The target was a DUF1048 domain-containing protein from Actinomycetes.

Target sequence, which may cover only one domain: MGVQDIVEGKRQWRAHMARVKALPPDYRIVYKEIQRYVFKVGPVDLLDGSLLSGIIDFFEEGVAAGRGVLELVGDDVAAFCDGLIKDSRT

Starting nanobody, numbered sequentially along its chain: QVQLVESGGGLVQAGGSLRLSCAVSGRNRDSVHFGWFRQAPGKEREFVATISMRIDHRLYADSVKGRFTISRDTAKNMVFLQMNSLKIEDTALYYCAVNKIRKINVEGLTHSYDYWGQGTQVTVSS

This is the structural model for those sequences.
């Protein structure tokens, strides 16, 4: 891993966190629950950020559509995450 | 440059089905969302269905939920809209669109999409 890779990784992480901070409060709360759950139970190879980036993509779509976060994920955040983890492993 | 070409529109009786296809060509590796939108005469373009590419998750307008299904074939660079139980109010010009540039604080889904096809007409008769 070279210096250019480290600098690019930090820029990508900062950009990711800026997107999270731009979400409405209810979306941010659910995002944090998803992140915590995925870190706790998810496979290590999903922690490279691709799953979390996809969730932010989906959340931004929901915000633009005028939807509340529970309309997107349902009232069982763990079930939502389990489904995403299962699909990514197949 | 991304190019989108819709097909599969036509005249169909109420209660019938149609399958729309969208052929995607050009540089689309950075595509984040694909969507189907529609515009009826005298109305603004409205969202119908979208799919988020990285997690393969979908949104539907309330008026089509349960009747329409968006899907994709990544190997063929195709996006589809299966339309069942069609109603007269589904009559519209249907557009395929893609979002490659993320825009913060965008009002409405239509404004977040960057590239659009020419549209395919769907006409539902009684």
């Amino acid at each position: 891993m070279g210096v250019q890779d480290i600098v690019e990784g930090k820029r990508q992480w900062r950009a990711h966190m800026a997107r999270v901070k731009a979400l409405p409060p209810d979306y941010r709360i659910v995002y944090k629950e998803i992140q915590r759950y995925v870190f706790k139970v998810g496979p290590v190879d999903l922690l490279d950020g691709s799953l979390l980036s996809g969730i932010i993509d989906f959340f931004e779509e929901g915000v633009a559509a005028g939807r509340g976060v529970l309309e997107l994920v349902g009232d069982d955040v763990a079930a939502f995450c389990d489904g995403l983890i299962k699909d990514s492993r197949t | 440059q991304v190019q989108l070409v819709e097909s599969g529109g036509g005249l169909v009786q109420a209660g019938g089905s149609l399958r729309l296809s969208c052929a995607v060509s050009g540089r689309n590796r950075d595509s984040v969302h694909f969507g189907w939108f529609r515009q009826a005469p005298g109305k603004e373009r409205e969202f119908v269905a979208t799919i988020s590419m990285r997690i393969d998750h979908r949104l539907y307008a309330d008026s089509v939920k349960g009747r329409f299904t968006i899907s994709r074939d990544t190997a063929k660079n195709m996006v589809f809209l299966q339309m069942n139980s069609l109603k007269i109010e589904d009559t519209a010009l249907y557009y395929c669109a893609v979002n490659k540039i993320r825009k913060i604080n965008v009002e409405g889904l239509t404004h977040s999409y960057d590239y659009w096809g020419q549209g395919t007409q769907v006409t539902v008769s009684s």

All structures and binding outcomes below were estimated by computation, and none was measured.

Consider first the nanobody substitutions Ser52Trp/Ile55Tyr, which greatly worsened predicted binding. Both lay in CDR2, where Ser52 had rested against the target's Phe58, and Ile55 against the target's Gly54, Ile55, Phe58 and Leu84. The variant could not be placed reliably on the target. Two aromatic side chains may have crowded this close fit, though their effects could not be separated here.

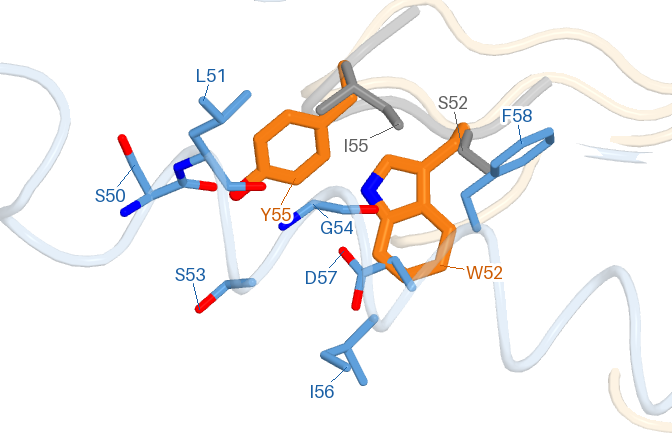
Ser52Trp/Ile55Tyr overlaid on the starting pose near the target's Gly54, Asp57 and Phe58, with old side chains in gray, new ones in orange and target residues in blue. These views use one predicted model apiece and draw its polar contacts as dashes; the text follows the consensus of the predictions, so the two can differ.

Grafting Ile101Glu/Val106Arg onto the starting design improved its predicted grip, and this variant became the current lead. In CDR3, position 101 made no lasting contact in either form. Val106 had only grazed the target's Ala64, whereas the longer arginine donated a hydrogen bond to the backbone of the target's Ala22. The binder's Lys103 also gained a backbone hydrogen bond to the target's Glu60, while its Arg54 lost both a salt bridge to the target's Asp57 and a like-charge approach to the target's Arg19. Neither substitution could be credited alone.

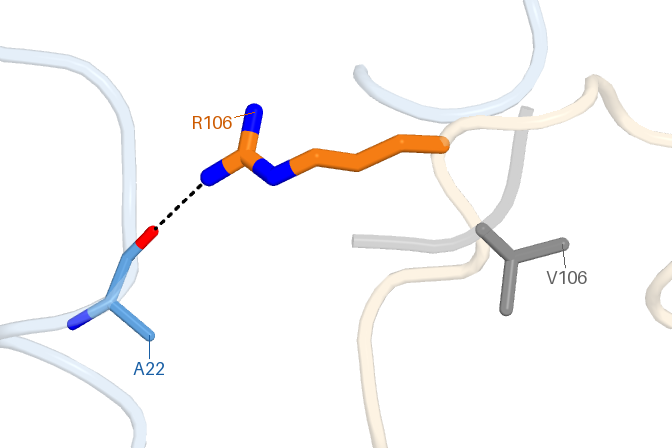
Val106Arg with the target's Ala22.

In the next trial, the Ile55Tyr variant's predicted affinity fell sharply, and no dependable complex emerged. Tyrosine at this position was therefore enough to do the damage without Ser52Trp. Its long, rigid ring probably did not fit where isoleucine had nestled against the target's Gly54, Phe58 and their neighbours.

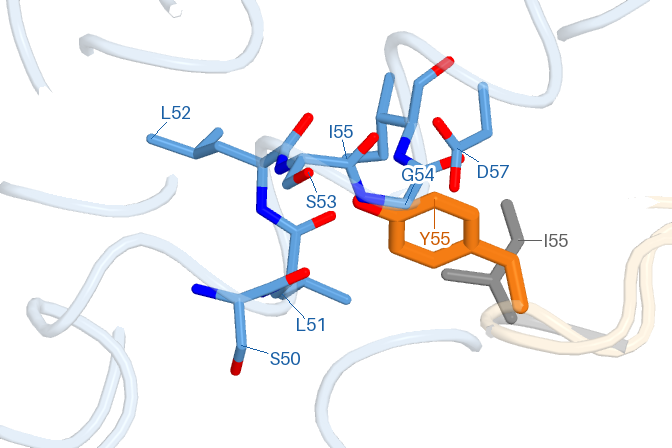
Ile55Tyr overlaid on the current lead's pose near the target's Leu51, Gly54 and Ile55.

According to the predictions, Asp114Asn was roughly neutral, and it was not kept. Neither side chain at this CDR3 position made sustained contact with the target, so the lost charge apparently mattered little. The binder's Asn99 gained a hydrogen bond to the target's Glu61, without evident benefit.

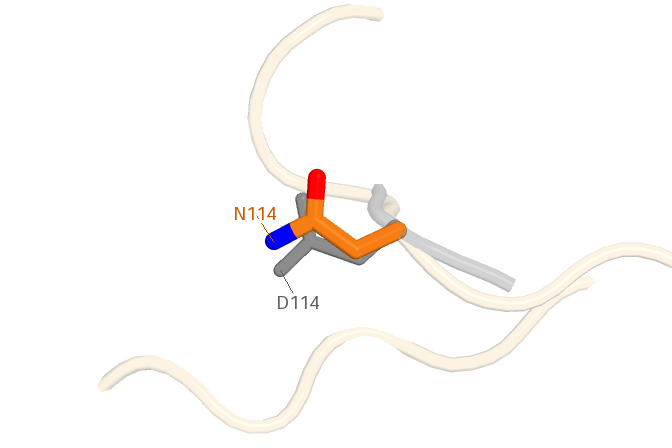
Asp114Asn, with no target residue near enough to be drawn.

It seemed that Leu59Val/Arg102Ser/Tyr113Leu, when placed in the current lead, was very unfavorable to predicted binding, leaving no credible pose. Leu59 had lain against the target's Phe58, Glu61 and Leu72. Arg102 had formed a salt bridge with the target's Asp57 and, despite their like charges, packed and made a backbone hydrogen bond with the target's Arg19. Tyr113 had hydrogen-bonded to the target's Glu61. The replacements shortened the first side chain, neutralized the second and removed the third's hydroxyl, and any of these might have been costly.

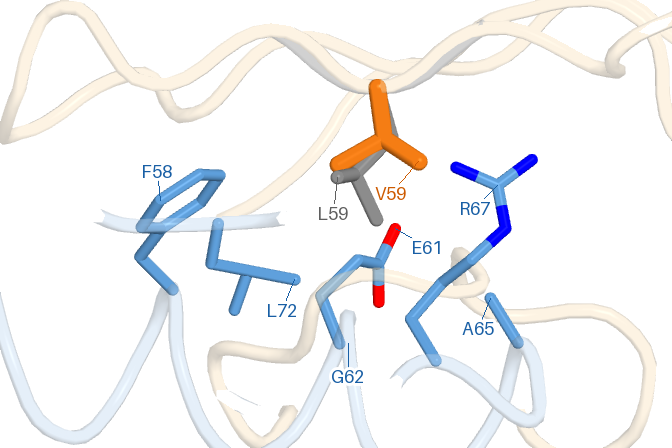
Leu59Val overlaid on the current lead's pose near the target's Phe58, Glu61 and Leu72.

Consider next Leu59Ile/Gly108Pro, which left predicted binding about the same and was set aside. Isoleucine preserved leucine's contacts and also touched the target's Arg67, suggesting that a hydrophobic side chain of equal size could serve. Proline gave up glycine's faint contact with the target's Ala64. Elsewhere in CDR3, Lys103 lost its bond to the target's Glu60, and Ile104 drew away from the target's Leu23 and Glu60.

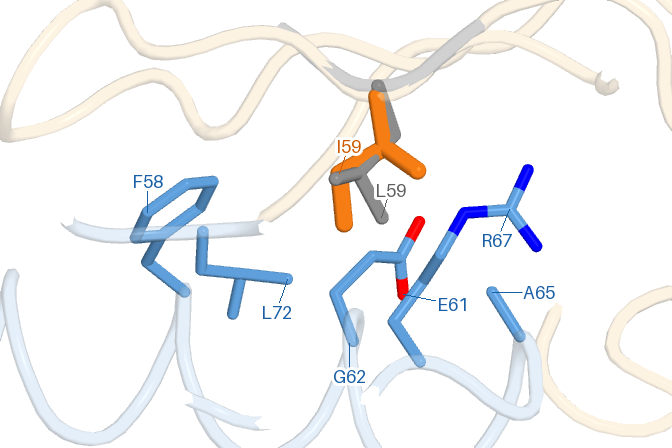
Leu59Ile among the target's Phe58, Glu61, Arg67 and Leu72.

Grafting Val32Tyr/Ser52Tyr/Arg102Trp onto the current lead severely loosened its predicted grip, and its position on the target became uncertain. Val32, in CDR1, had packed against the target's Asp57, and Ser52 against the target's Phe58. Larger rings may have overcrowded this helix face, and tryptophan could not reproduce Arg102's salt bridge. No single cause was isolated.

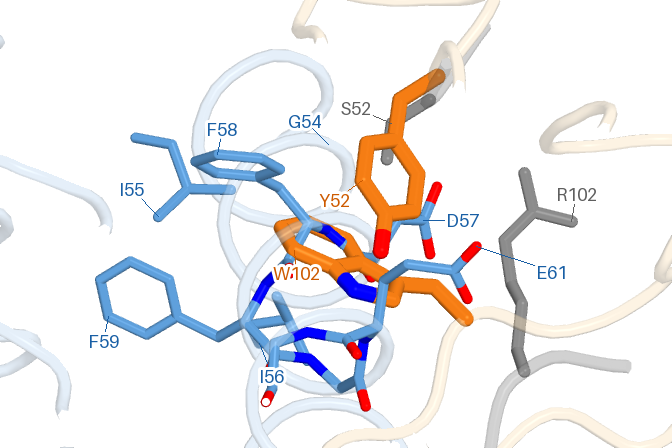
Arg102Trp and Ser52Tyr overlaid on the current lead's pose near the target's Asp57, Phe58 and Glu61.

The Asn105Ile variant's computed affinity decreased greatly, although both side chains merely brushed the target's Ala64. The differences lay elsewhere: the binder's Arg102 lost its packing against the target's Arg19 and its salt bridge to the target's Asp57, which paired with the binder's Arg54 instead. Asparagine may have supported a CDR3 shape that held Arg102 in place.

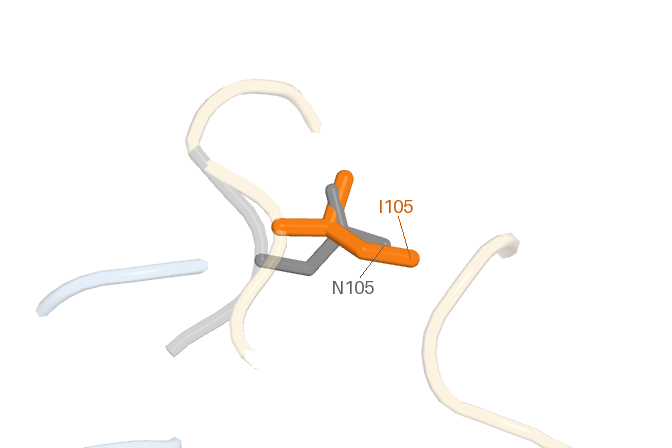
Asn105Ile, with no target residue close enough to be shown.

In the calculations, Thr50Ile/Asn105Asp appeared to compromise binding severely. Isoleucine still touched the target's Glu61 but lacked the hydroxyl with which Thr50, in CDR2, had hydrogen-bonded to it. Aspartate stayed at the fringe, near the target's Ala64. The binder's Ser52, Lys103 and Ile104 lost contacts too, though its Arg54 regained the salt bridge. A nonpolar group beside a carboxylate was one plausible cost, and a disturbed CDR3 another.

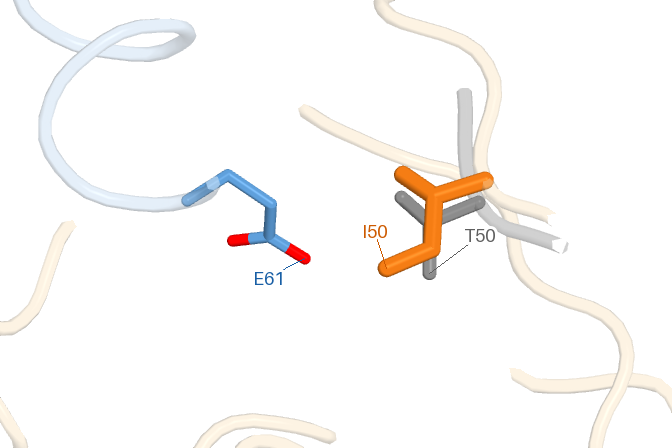
Thr50Ile beside the target's Glu61.

It seemed that His33Gln/Lys103Arg/Tyr113Asn was highly unfavorable to modelled binding, and no trustworthy pose was found. His33, in CDR1, had packed against the target's Asp57 and Glu61, Lys103 had made a backbone hydrogen bond with the target's Glu60, and Tyr113 had both packed against and bonded to the target's Glu61. Losing the rings around that glutamate may have mattered, but the three effects were confounded.

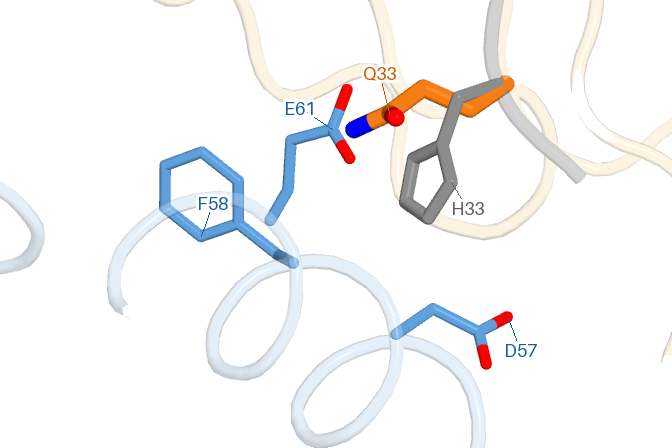
His33Gln overlaid on the current lead's pose near the target's Asp57, Phe58 and Glu61.

Consider Arg58Thr, which improved predicted binding and was carried forward into the current lead. Both side chains at this CDR2 position only skimmed the target's Phe58. The binder's Asn99 gained a hydrogen bond to the target's Glu61, but that bond had also appeared with Asp114Asn, to no advantage. The contacts thus did not fully explain the gain.

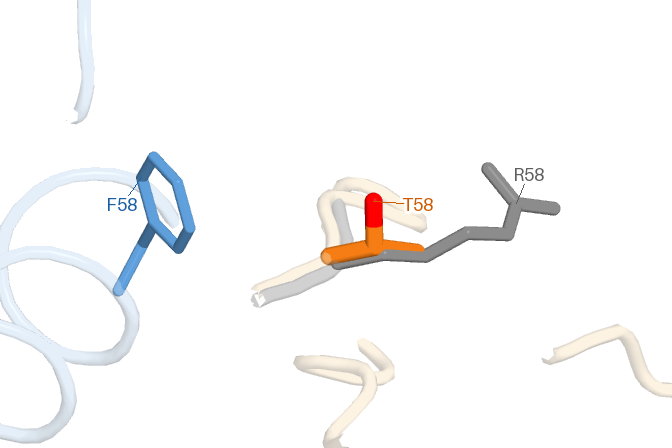
Arg58Thr near the target's Phe58.

Grafting Thr50Lys onto the current lead greatly weakened its predicted grip, leaving no convincing complex. Thr50 had sat directly against the target's Glu61. A lysine might seem a natural partner for glutamate, but its long side chain probably lacked room. Together with the Thr50Ile variant, this suggested a site suited to a small polar residue.

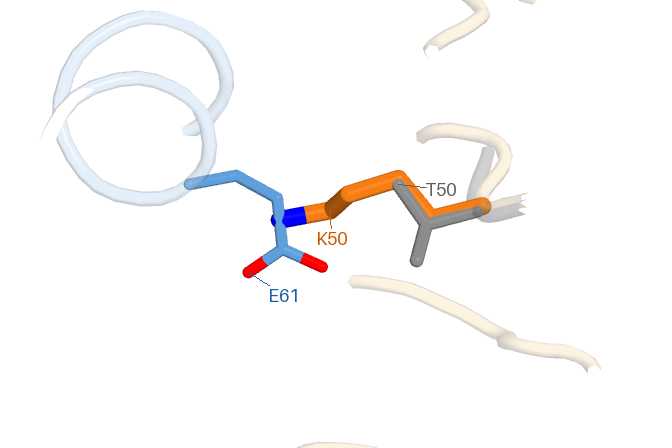
Thr50Lys overlaid on the current lead's pose beside the target's Glu61.

The Gly108Arg variant's predicted affinity decreased. Like glycine, arginine made only glancing contact with the target's Ala64. The binder's Arg106 gained packing against the target's Val63, but its Asn99, Arg102 and Lys103 lost their hydrogen bonds to the target's Glu61, Arg19 and Glu60, respectively. The large side chain may have shifted CDR3. Glycine itself did not seem essential, since the proline-containing variant had been tolerated.

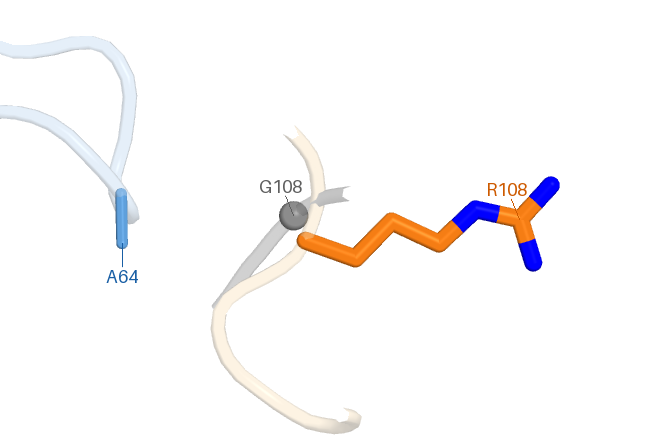
Gly108Arg near the target's Ala64.

By the computed estimate, Ile55Gln/His57Leu/His111Glu appeared to boost binding, and all three substitutions entered the current lead. Gln55 retained only isoleucine's contact with the target's Leu84. Leu57 covered the target's Phe58, Phe80 and Leu84 as histidine had, but with a nonpolar side chain that plausibly suited this oily patch better. Position 111, in CDR3, stayed clear of the target. The binder's Arg54 gained packing against the target's Ser53, while its Ser52 left the target's Phe58. The gain could be assigned only to the combination.

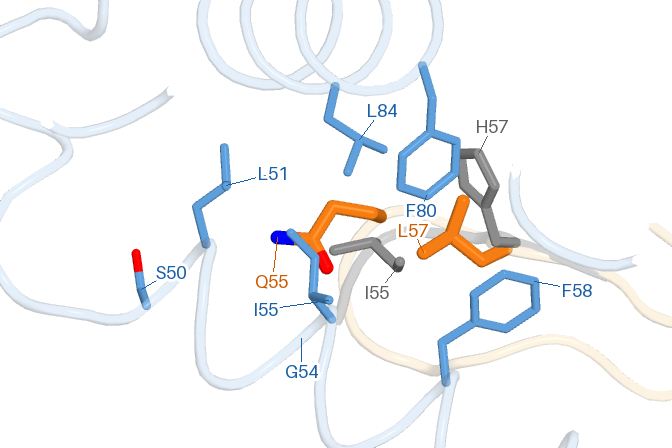
Ile55Gln and His57Leu near the target's Gly54, Phe58, Phe80 and Leu84.

It seemed that Leu59Tyr/Arg106Tyr, when placed in the current lead, was strongly unfavorable to predicted binding, with no reliable pose. By this stage Arg106 only grazed the target's Ala22, whereas Leu59 still fitted among the target's Phe58, Glu61 and Leu72. Crowding at position 59 was a reasonable suspicion, though neither tyrosine was tried alone.

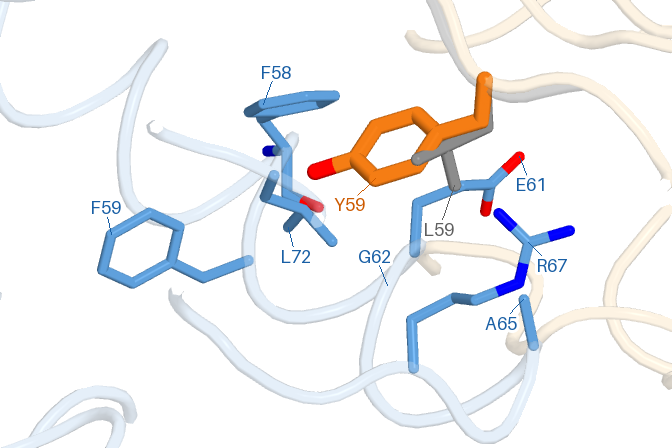
Leu59Tyr overlaid on the current lead's pose near the target's Phe58, Glu61 and Leu72.

Consider His33Ser/Gly108Thr, which worsened predicted binding. Serine hydrogen-bonded to the target's Glu61, as did the binder's Thr50, but it gave up histidine's bond to the backbone of the target's Asp57 and its packing on both acidic residues. Thr108 remained marginal. The binder's Arg102 lost its backbone bond, and its Ile104 moved from the target's Leu23 and Val63 toward the target's Arg19. The new hydrogen bonds apparently did not repay these losses.

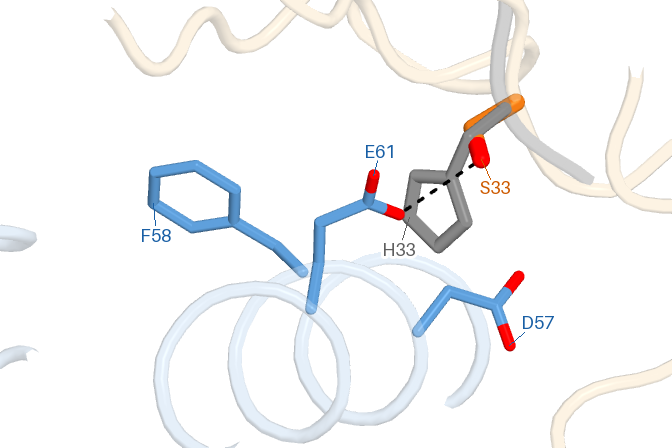
His33Ser near the target's Asp57, Phe58 and Glu61.

Grafting Thr58Ile onto the current lead loosened its predicted grip considerably. Contact with the target's Phe58 remained slight, yet the binder's Asn99, Arg102 and Lys103 lost their hydrogen bonds to the target. Threonine had now outperformed both arginine and isoleucine, perhaps because a small polar residue helped the binder seat properly, although the local contacts did not reveal how.

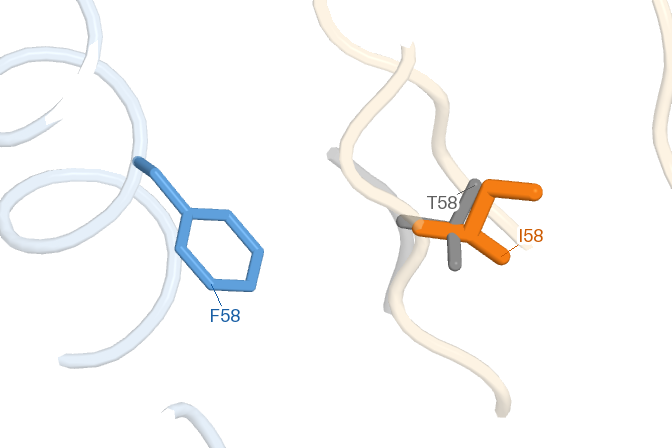
Thr58Ile near the target's Phe58.

The Arg54Tyr variant's modelled affinity dropped steeply. Arg54, in CDR2, had hydrogen-bonded to the backbone of the target's Ser50 and lain along the target's Ser53 and Gly54, whereas tyrosine made no stable contact. The binder's Gln55, Asn99 and Arg102 also lost interactions, though its Thr50 engaged the target's Glu61. Arginine's flexible reach and hydrogen-bond donors probably suited this spot better than a stiff ring.

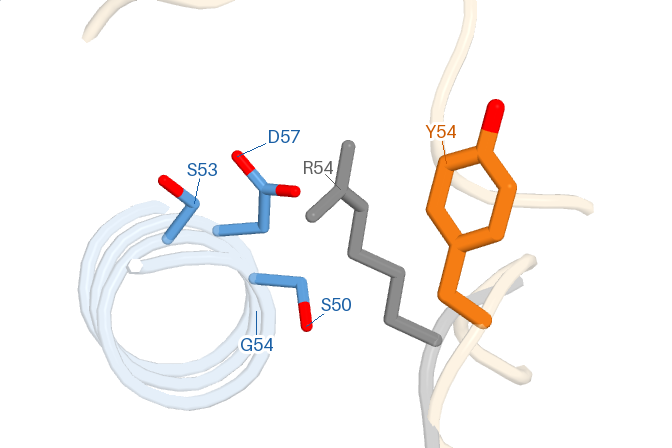
Arg54Tyr near the target's Ser50, Ser53, Gly54 and Asp57.

According to the predictions, Arg54Asn/Gln55Val/Tyr113Arg compromised binding severely, and no well-defined complex resulted. The shorter asparagine and valine may have failed to reach the target's Ser50 and Leu84, respectively. Arginine offered a complementary charge to the target's Glu61 but removed the tyrosine ring that had packed there. The individual contributions remained unknown.

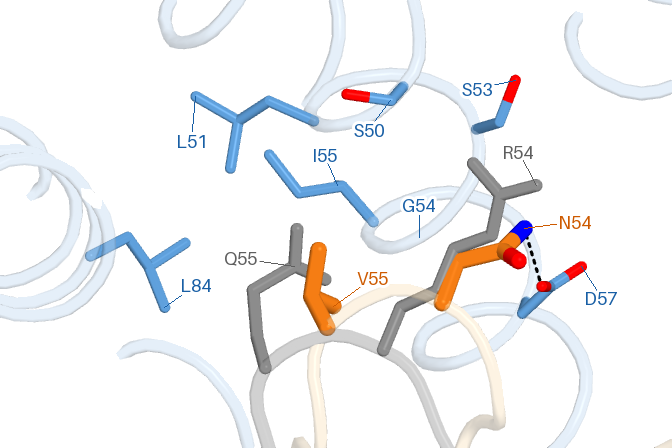
Gln55Val and Arg54Asn near the target's Ser50, Ser53, Gly54 and Leu84.

The best design overall carried Ile55Gln/His57Leu/Arg58Thr/Ile101Glu/Val106Arg/His111Glu. It was predicted to bind far better than the starting nanobody, and its modelled interface was confident.

Final sequence: QVQLVESGGGLVQAGGSLRLSCAVSGRNRDSVHFGWFRQAPGKEREFVATISMRQDLTLYADSVKGRFTISRDTAKNMVFLQMNSLKIEDTALYYCAVNKERKINREGLTESYDYWGQGTQVTVSS

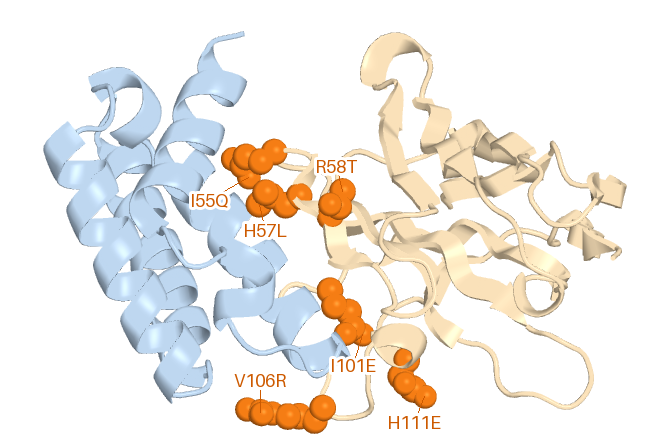
The final complex, with the target in pale blue, the binder in pale orange and side chains that differ from the start as orange spheres.

The predictions favored a binder that met the target's acidic Asp57 and Glu61 with closely fitted polar groups. The binder's His33 packed on both, Arg102 supplied a salt bridge to the aspartate, and Asn99 and Tyr113 hydrogen-bonded to the glutamate. The target's hydrophobic Phe58, Leu72, Phe80 and Leu84 suited medium-sized aliphatic side chains, namely leucine at binder position 57 and leucine or isoleucine at 59, with Gln55 alongside. The binder's Arg54 reached the target's Ser50 backbone, its Ile104 and Leu109 covered the target's Leu23, Val63, Ala64 and Ala65, and its framework residues Tyr60 and Asp62 held the target's Arg67. Several of these roles rested on modelled contacts or combined substitutions rather than isolated tests.

The predictions also favored threonine at binder positions 50 and 58 and asparagine at 105. They argued against tyrosine at 54 or 55, lysine at 50, isoleucine at 58 or 105, arginine at 108 and, more tentatively, new aromatic bulk elsewhere in the contact surface. Even residues at the fringe called for care, since changing them could cost the CDR3 contacts on which predicted binding appeared to depend.